Binder design against a bacterial STAS domain

The binder covers a largely hydrophobic surface on its target, a bacterial STAS domain-containing protein. Helices and neighbouring loops supply leucine, isoleucine and phenylalanine side chains, with basic residues among and around them. All structures and changes in binding described here are computed predictions, unconfirmed by measurement.

The target sequence is MEREIRTSTVSANIKRNRLDITLRGAISKKEAERLYTDIRFCTSDLEPGFAVITDLTEANLGHLAAIGTFRKITKYLAEKQVGPVVRVVGQASIIFRQIAKLSSETSYKPKYTKTREEAEQLLAELAEKVAVA

The starting design, an 88-residue helical minibinder, is MTEEEINKALEEIMAGAMEDVLEELRKEFPDYSEEEIEKLANEVAFAMVENLMNPDDDPEEFERRLNAIDLEKLVKEIKKAFEEEAGQ

The two are predicted to dock like this:
Amino acid sequence: MEREIRTSTVSANIKRNRLDITLRGAISKKEAERLYTDIRFCTSDLEPGFAVITDLTEANLGHLAAIGTFRKITKYLAEKQVGPVVRVVGQASIIFRQIAKLSSETSYKPKYTKTREEAEQLLAELAEKVAVA
Amino acid sequence: MTEEEINKALEEIMAGAMEDVLEELRKEFPDYSEEEIEKLANEVAFAMVENLMNPDDDPEEFERRLNAIDLEKLVKEIKKAFEEEAGQ
Repeated sequence: MEREIRTSTVSANIKRNRLDITLRGAISKKEAERLYTDIRFCTSDLEPGFAVITDLTEANLGHLAAIGTFRKITKYLAEKQVGPVVRVVGQASIIFRQIAKLSSETSYKPKYTKTREEAEQLLAELAEKVAVA
Repeated sequence: MTEEEINKALEEIMAGAMEDVLEELRKEFPDYSEEEIEKLANEVAFAMVENLMNPDDDPEEFERRLNAIDLEKLVKEIKKAFEEEAGQ
């Protein structure tokens, strides 16, 4: 469990106007702050409406000490006019979808998929809809 | 409240909610190991934060949303969804 540093990545896919995040292992408060810095850097290369894919399949999700930093990230992305957000959660998708029903139904809420491939296809379909409009 | 005070309050609220989630999961998944229960609880807690915490809320608003959850019903629905997935 010691390998939380340097296991998580953030990158900008400028061609797809997309932020790609992969979380691995336990995410300490320090690692979450590093992620926040990387997110700000990568988002500067993107345009309003940018999509986000967050791959959580290799993350240990018990990191309550980072809740404040994740709150900051959420506020930042909203200020930058983030578009569709997808979390790749593997088999946990069952849990995430059940809990998502507890909030109001809004299109800006994260969507949950089992695989990265499903997430990319979902975003490609949404991009086609925007291009036709 | 300062941002630091808000964040600390949110952490404490979620720590308390985590105990309730663990208790309910142990009840509905009695054959699961503690490790399996903890993994489920972490997933539930993460999903709760992501779907129920608005970043501009004061902590009392978040706590009220968590307290409004019927945990027993939620966990039973999760178990049912697992069973439906396995039955396909």

Binder helix 2 runs across this surface, flanked by helices 1 and 4. Each mutant carries several swaps and is compared with the baseline, the best design so far.

Consider Glu43Gln + Phe46Val + Ala47Val + Glu50Tyr, which is predicted to worsen binding greatly. All four lie on helix 2. Val46 keeps target Leu61 but cannot reach Leu56 or Phe96, as the phenyl ring does. Tyr50 gives up a salt bridge to target Arg87 and a hydrogen bond to Tyr112. Losing both hydrophobic bulk and a charge partner probably outweighs Val47's new contact with target Ile95.

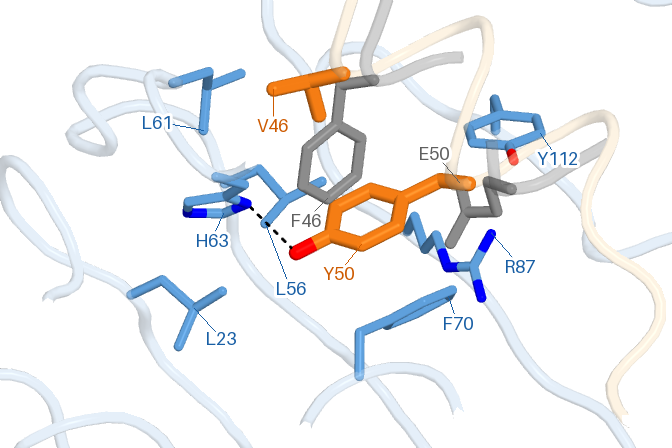
Glu50Tyr and Phe46Val near target Leu56, Leu61, Arg87 and Tyr112, with old side chains gray, new ones orange and target residues blue. Each close-up shows one of several predicted models, with close polar atoms joined by dashes; the text counts only contacts that most of the models share.

If the binder takes on Leu40Ala + Leu52Ile + Glu77Arg, its predicted engagement with the target is severely impaired. Positions 40 and 77 only graze the target, before and after. Leu52, at the end of helix 2, rests against target Leu102 and Ser103, whereas Ile52 holds neither. Isoleucine branches closer to the backbone, so shape may be the problem.

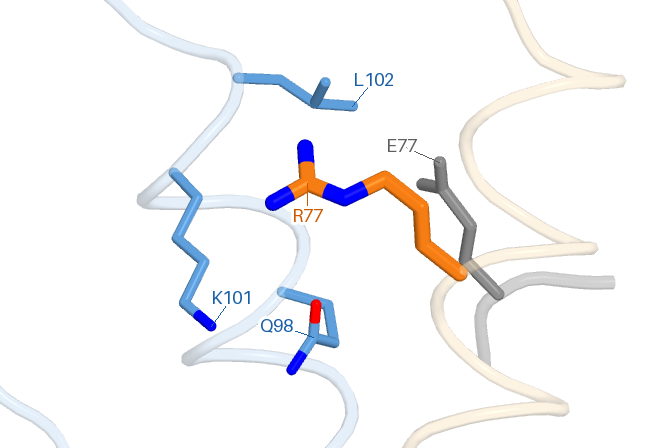
Glu77Arg beside target Gln98, Lys101 and Leu102.

My guess, from the modelling, is that Asn42Ser + Met48Leu + Leu52Phe + Glu77Asn strengthens binding. Phe52 keeps target Leu102 and Ser103 and adds Ile99, which Leu48 also touches, as methionine did. Ser42 loosens its hold on target Leu61 and Gly62, and Asn77 stays peripheral. Fuller coverage of the hydrophobic patch by the ring is a plausible, though not isolated, cause. This mutant becomes the baseline.

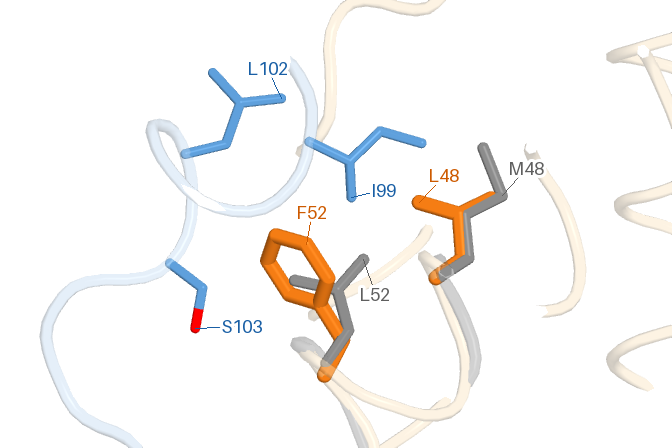
Leu52Phe and Met48Leu with target Ile99, Leu102 and Ser103.

Consider Ala47Val + Leu48Ile + Asn51Ile + Phe82Leu, which is expected to weaken binding sharply. Ile51 cannot make asparagine's hydrogen bond to target Tyr112, Ile48 nearly loses Ile99, and Leu82 on helix 4 lets go of Ile95. Val47 meets the same target residues as alanine, Phe96 and Ile99, and may crowd them.

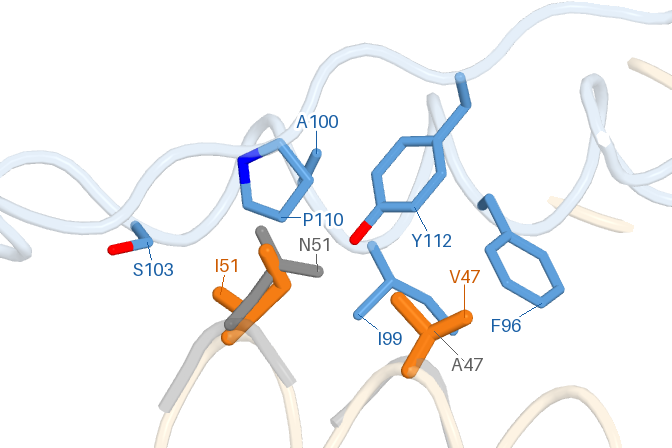
Asn51Ile and Ala47Val among target Phe96, Ile99, Ala100 and Tyr112.

If the binder takes on Met14Phe + Leu40Tyr + Leu74Phe + Glu85Ser, modelled binding falls steeply. Ser85 on helix 4 loses the salt bridge to target Lys114 and most contact with Ile94. Yet Phe14 gains target Leu64, Tyr40 gains Ile95, and Phe74 keeps leucine's partners. The contacts explain this poorly; perhaps the added rings strain the binder's own packing.

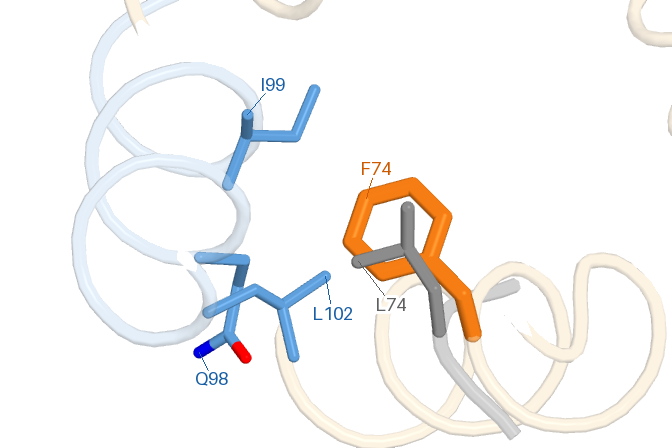
Leu74Phe against target Gln98, Ile99 and Leu102.

My guess is that Glu43Asp + Ala45Leu + Asp56Asn leaves predicted binding about unchanged. Asp43 keeps target Ala92 and Ile95 and adds Phe96, while Leu45 merely brushes Gly62. Asn56, in the loop after helix 2, forfeits a salt bridge to target Lys75. That pair seems dispensable, as solvent-exposed salt bridges often are.

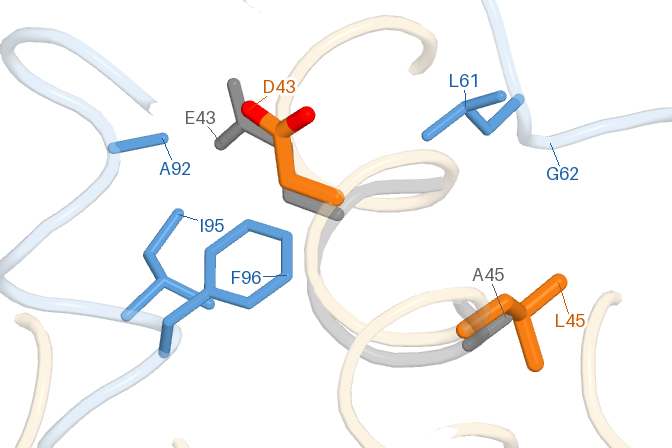
Glu43Asp and Ala45Leu near target Gly62, Ala92, Ile95 and Phe96.

Consider Val49Ile + Ala81Glu + Phe82Tyr, which is predicted to leave binding essentially alone. Ile49 touches target Ile67 just as valine does. On helix 4, Glu81 gains a salt bridge to target Arg97 and a hydrogen bond to Gln98, while Tyr82 keeps Ile94 but loses Ile95. The gains and the loss may cancel.

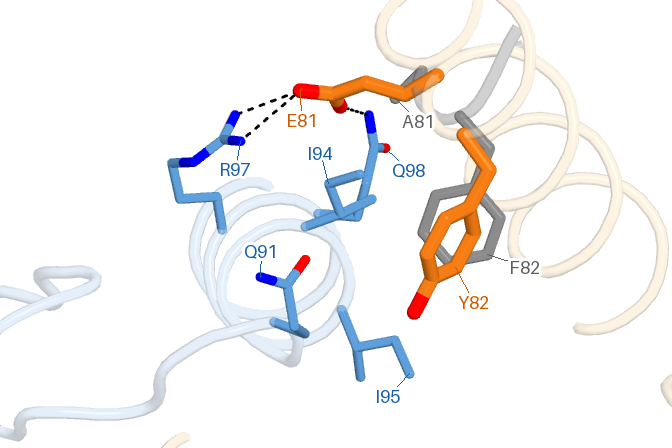
Phe82Tyr and Ala81Glu beside target Ile94, Ile95, Arg97 and Gln98.

If the binder takes on Ala15Leu + Glu43Asp + Ile78Arg + Phe82Tyr, its engagement will likely be badly impaired. The model finds no reliable placement, so the new contacts are unknown. Asp43 and Tyr82 each appear in a neutral mutant, which shifts suspicion to the others. Arg78 puts a charge where isoleucine meets target Ile95 and Gln98, and Leu15 could disturb the fold from outside the interface.

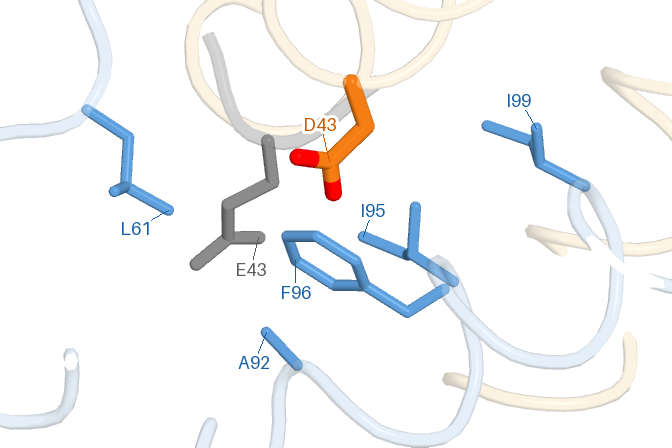
Glu43Asp near target Ala92, Ile95 and Phe96, with the mutant laid onto the baseline's pose.

My guess, on the computed evidence, is that Ala15Ser + Leu40Arg + Ala47Asp + Ile69Val weakens binding drastically. Again the binder cannot be placed with certainty. Of these positions, only 47 is firmly in the interface, against target Phe96 and Ile99. A carboxylate there would shed water without finding a partner, making it the leading suspect.

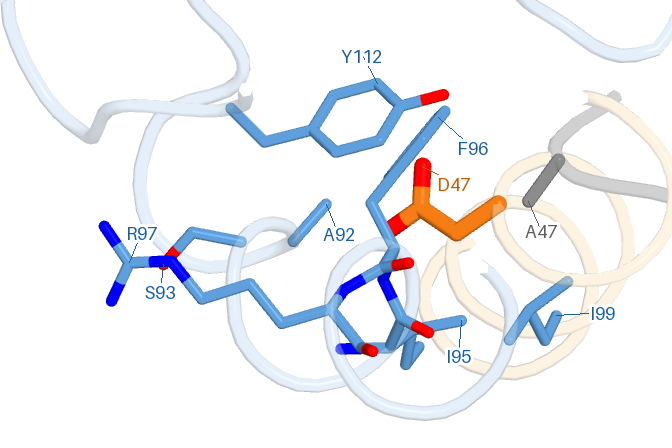
Ala47Asp near target Phe96 and Ile99, with the mutant laid onto the baseline's pose.

Consider Leu10Phe + Met53Leu + Pro55Ala, which tends to worsen binding in the model. Phe10 on helix 1 picks up target Ile67 as Leu53 drops it. In the loop, Pro55 lies against target Thr74 and Lys75 and hydrogen-bonds through its backbone to Arg71, all of which Ala55 loses. Binder Asp57 gains salt bridges, but they apparently do not replace proline's fit and rigidity.

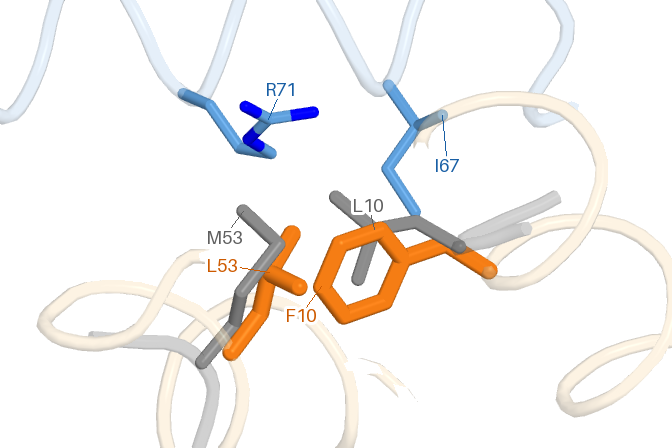
Met53Leu and Leu10Phe with target Ile67 and Arg71.

If the binder takes on Glu43Pro + Val49Leu + Glu85Asp, its predicted engagement is roughly preserved. Pro43 retains target Ala92 and Ile95 and adds Phe96, so this position seems not to need a charge. Leu49 still meets target Ile67. The shorter Asp85 keeps target Ile94 but misses Lys114, suggesting that this salt bridge is also optional.

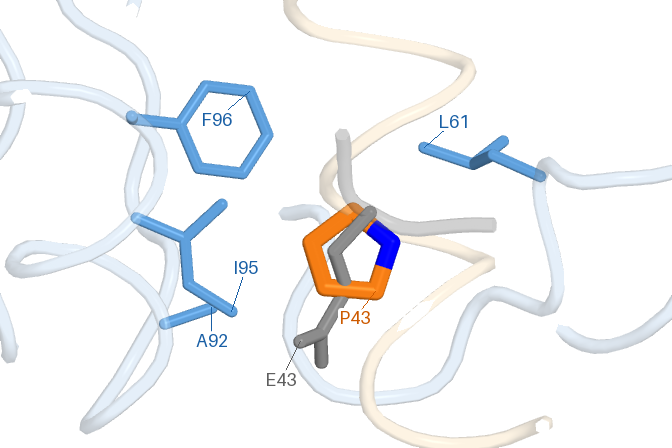
Glu43Pro near target Ala92, Ile95 and Phe96.

My guess is that Val44Leu + Phe46Ile + Glu50Asp + Pro55Tyr weakens predicted binding considerably. Leu44 adds target Ile95, and Asp50 keeps the bonds to Arg87 and Tyr112, though with less packing. However, Ile46 falls short of target Leu56, and Tyr55 holds only Thr74, losing Arg71 and Lys75. Replacing Phe46 or Pro55 again looks costly.

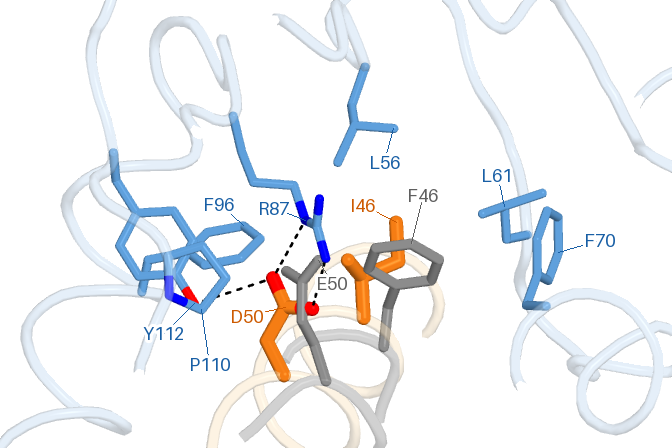
Glu50Asp and Phe46Ile among target Leu56, Leu61, Arg87, Phe96 and Tyr112.

Consider Leu40Trp + Asp56Lys + Ala81Phe, which is expected to worsen binding. Phe81 settles against target Ile94 and Gln98, which alanine only skims, but Trp40 makes no lasting contact. Lys56 replaces the acid that pairs with target Lys75. Since neutral asparagine is tolerated there, repulsion or the bulk of the new rings is a likelier cause than the missing salt bridge.

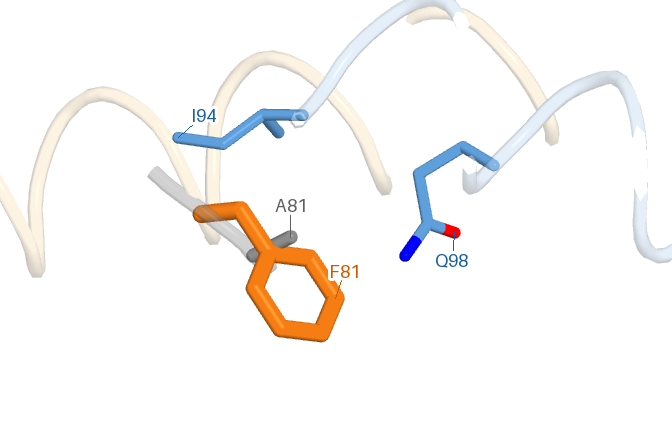
Ala81Phe beside target Ile94 and Gln98.

If the binder takes on Glu43Asp + Glu50Asp + Met53Leu, its computed engagement is enhanced. Asp43 keeps target Ala92 and Ile95, Asp50 keeps its bonds to Arg87 and Tyr112, and Leu53 this time holds both Ile67 and Arg71. Helix 1 gains contacts, including a salt bridge from Glu11 to target Lys29. Shorter, less flexible side chains may let the binder seat better. Asp50 and Leu53 both appear in earlier losing mutants, so their companions evidently matter. This mutant becomes the baseline.

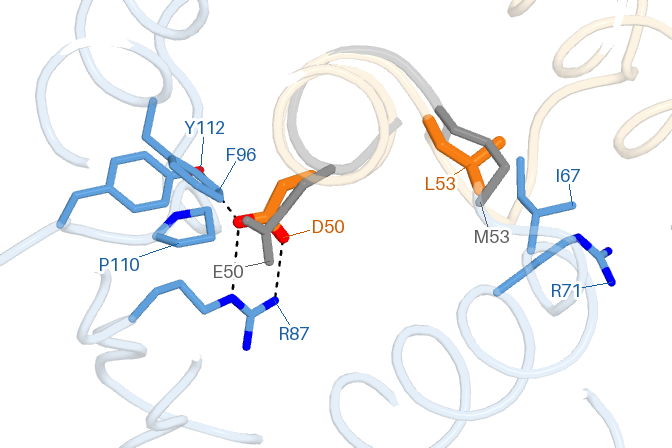
Glu50Asp and Met53Leu with target Ile67, Arg71, Arg87 and Tyr112.

My guess, from the prediction, is that Glu3Tyr + Leu22Gln + Asn51Asp + Phe82Lys weakens binding. On helix 1, Tyr3 trades a salt bridge with target Arg71 for contacts with Gly68 and Lys72, and Gln22 leaves His63. Lys82 loses target Ile95. Asp51 keeps the hydrogen bond to target Tyr112, but its charge may be unwelcome beside Ile99 and Ala100.

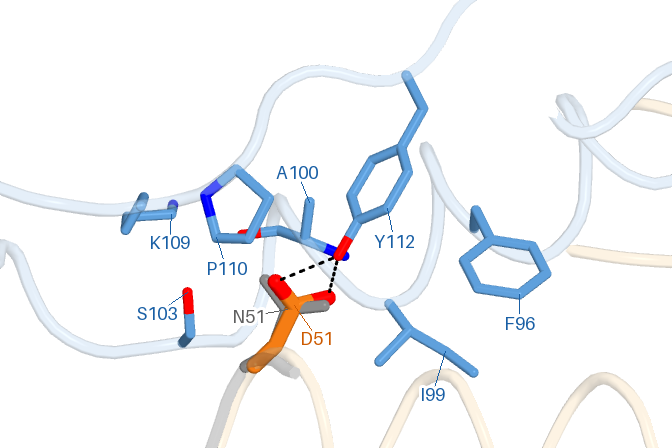
Asn51Asp among target Ile99, Ala100 and Tyr112.

Consider Glu3Arg + Asp50Glu + Leu53Phe, which is predicted to worsen binding severely. Arg3 brings a positive charge close to target Arg71, turning attraction into repulsion, and Phe53 loses Ile67. Glu50 keeps the bonds to target Arg87 and Tyr112 and serves in earlier baselines, so the other two swaps are more suspect.

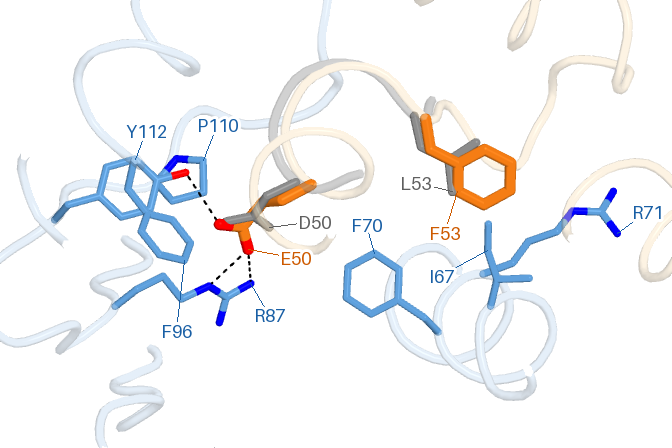
Asp50Glu and Leu53Phe with target Ile67, Arg71, Arg87 and Tyr112.

If the binder takes on Asn7Leu + Asp43Glu + Ala47Gly + Phe52Trp, its modelled engagement is greatly impaired. Leu7, Glu43 and Trp52 keep their predecessors' partners, although tryptophan may be oversized. Gly47 nearly loses target Phe96 and Ile99, and helix 1 slips off His63. Removing alanine's methyl group probably leaves a gap and makes helix 2 less stable.

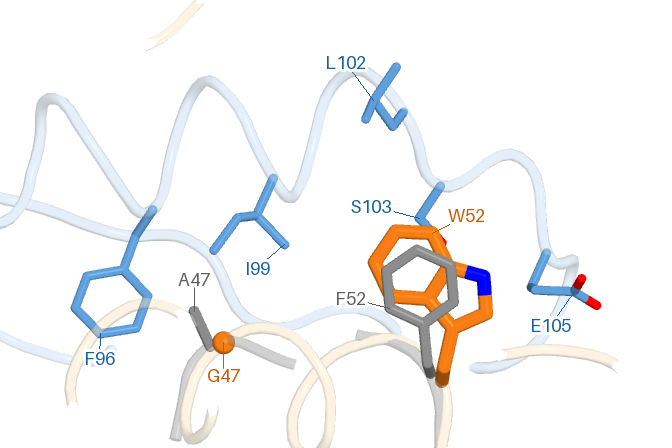
Phe52Trp and Ala47Gly near target Phe96, Ile99, Leu102 and Ser103.

My guess is that Met18Glu + Ala45Gly + Ile78Lys + Glu85Gln greatly weakens predicted binding. No dependable complex emerges, so only the old contacts can guide us. Met18 and Ala45 both lie against target His63, and Glu85 pairs with Lys114. Lys78, like arginine earlier, puts a charge where the binder meets target Ile95, a plausible source of trouble.

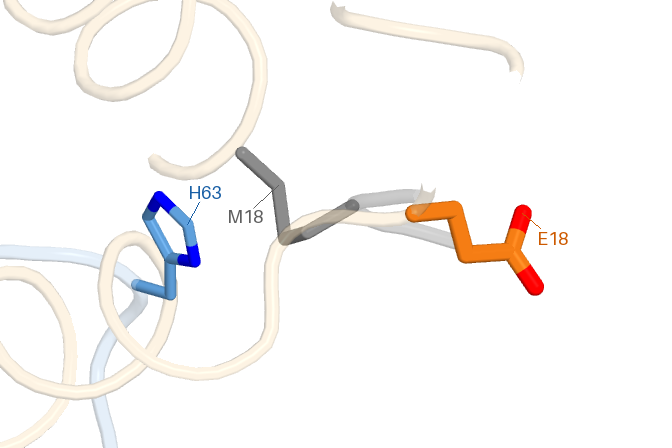
Met18Glu beside target His63, with the mutant laid onto the baseline's pose.

The best design combines Asn42Ser + Met48Leu + Leu52Phe + Glu77Asn with Glu43Asp + Glu50Asp + Met53Leu. It is predicted to bind far better than the start, with a confidently modelled interface.

Its sequence is MTEEEINKALEEIMAGAMEDVLEELRKEFPDYSEEEIEKLASDVAFALVDNFLNPDDDPEEFERRLNAIDLEKLVKNIKKAFEEEAGQ

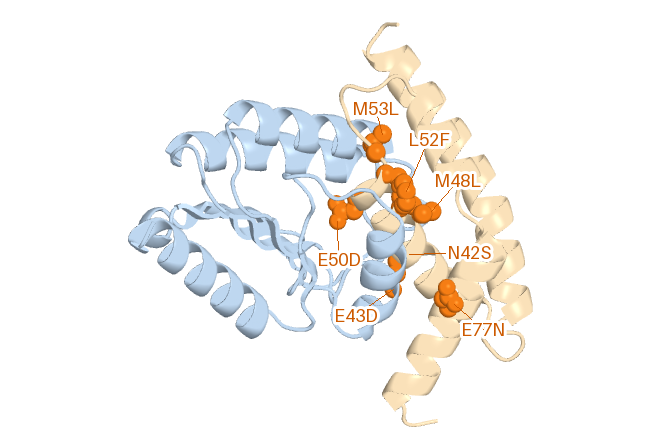
The whole final complex, with the target pale blue, the binder pale orange and the side chains that differ from the start as orange spheres.

The predictions favor a closely fitted hydrophobic core on helix 2, although grouped swaps make each position's role an inference. Phe46 reaches target Leu56, Leu61 and Phe96, while Leu48 and Phe52 cover Ile99, the latter also meeting Leu102. Position 47 appears to need alanine, as every mutant with valine, aspartate or glycine there fares much worse. Among the polar residues, the predictions favor an acid at 50 for target Arg87 and Tyr112, neutral Asn51 for Tyr112, and Glu3 for Arg71.

Around that core, they favor Leu53 against target Ile67, Pro55 against Thr74 and Lys75, and nonpolar Leu74, Ile78 and Phe82 along the target helix running from Ile94 to Leu102. Binder positions 43 and 49 tolerate some variety, and the salt bridges from 56 and 85 seem expendable. The predictions argue against charges at 47 or 78, basic residues facing target Arg71 or Lys75, smaller side chains at 46, and bulk added merely to gain contact.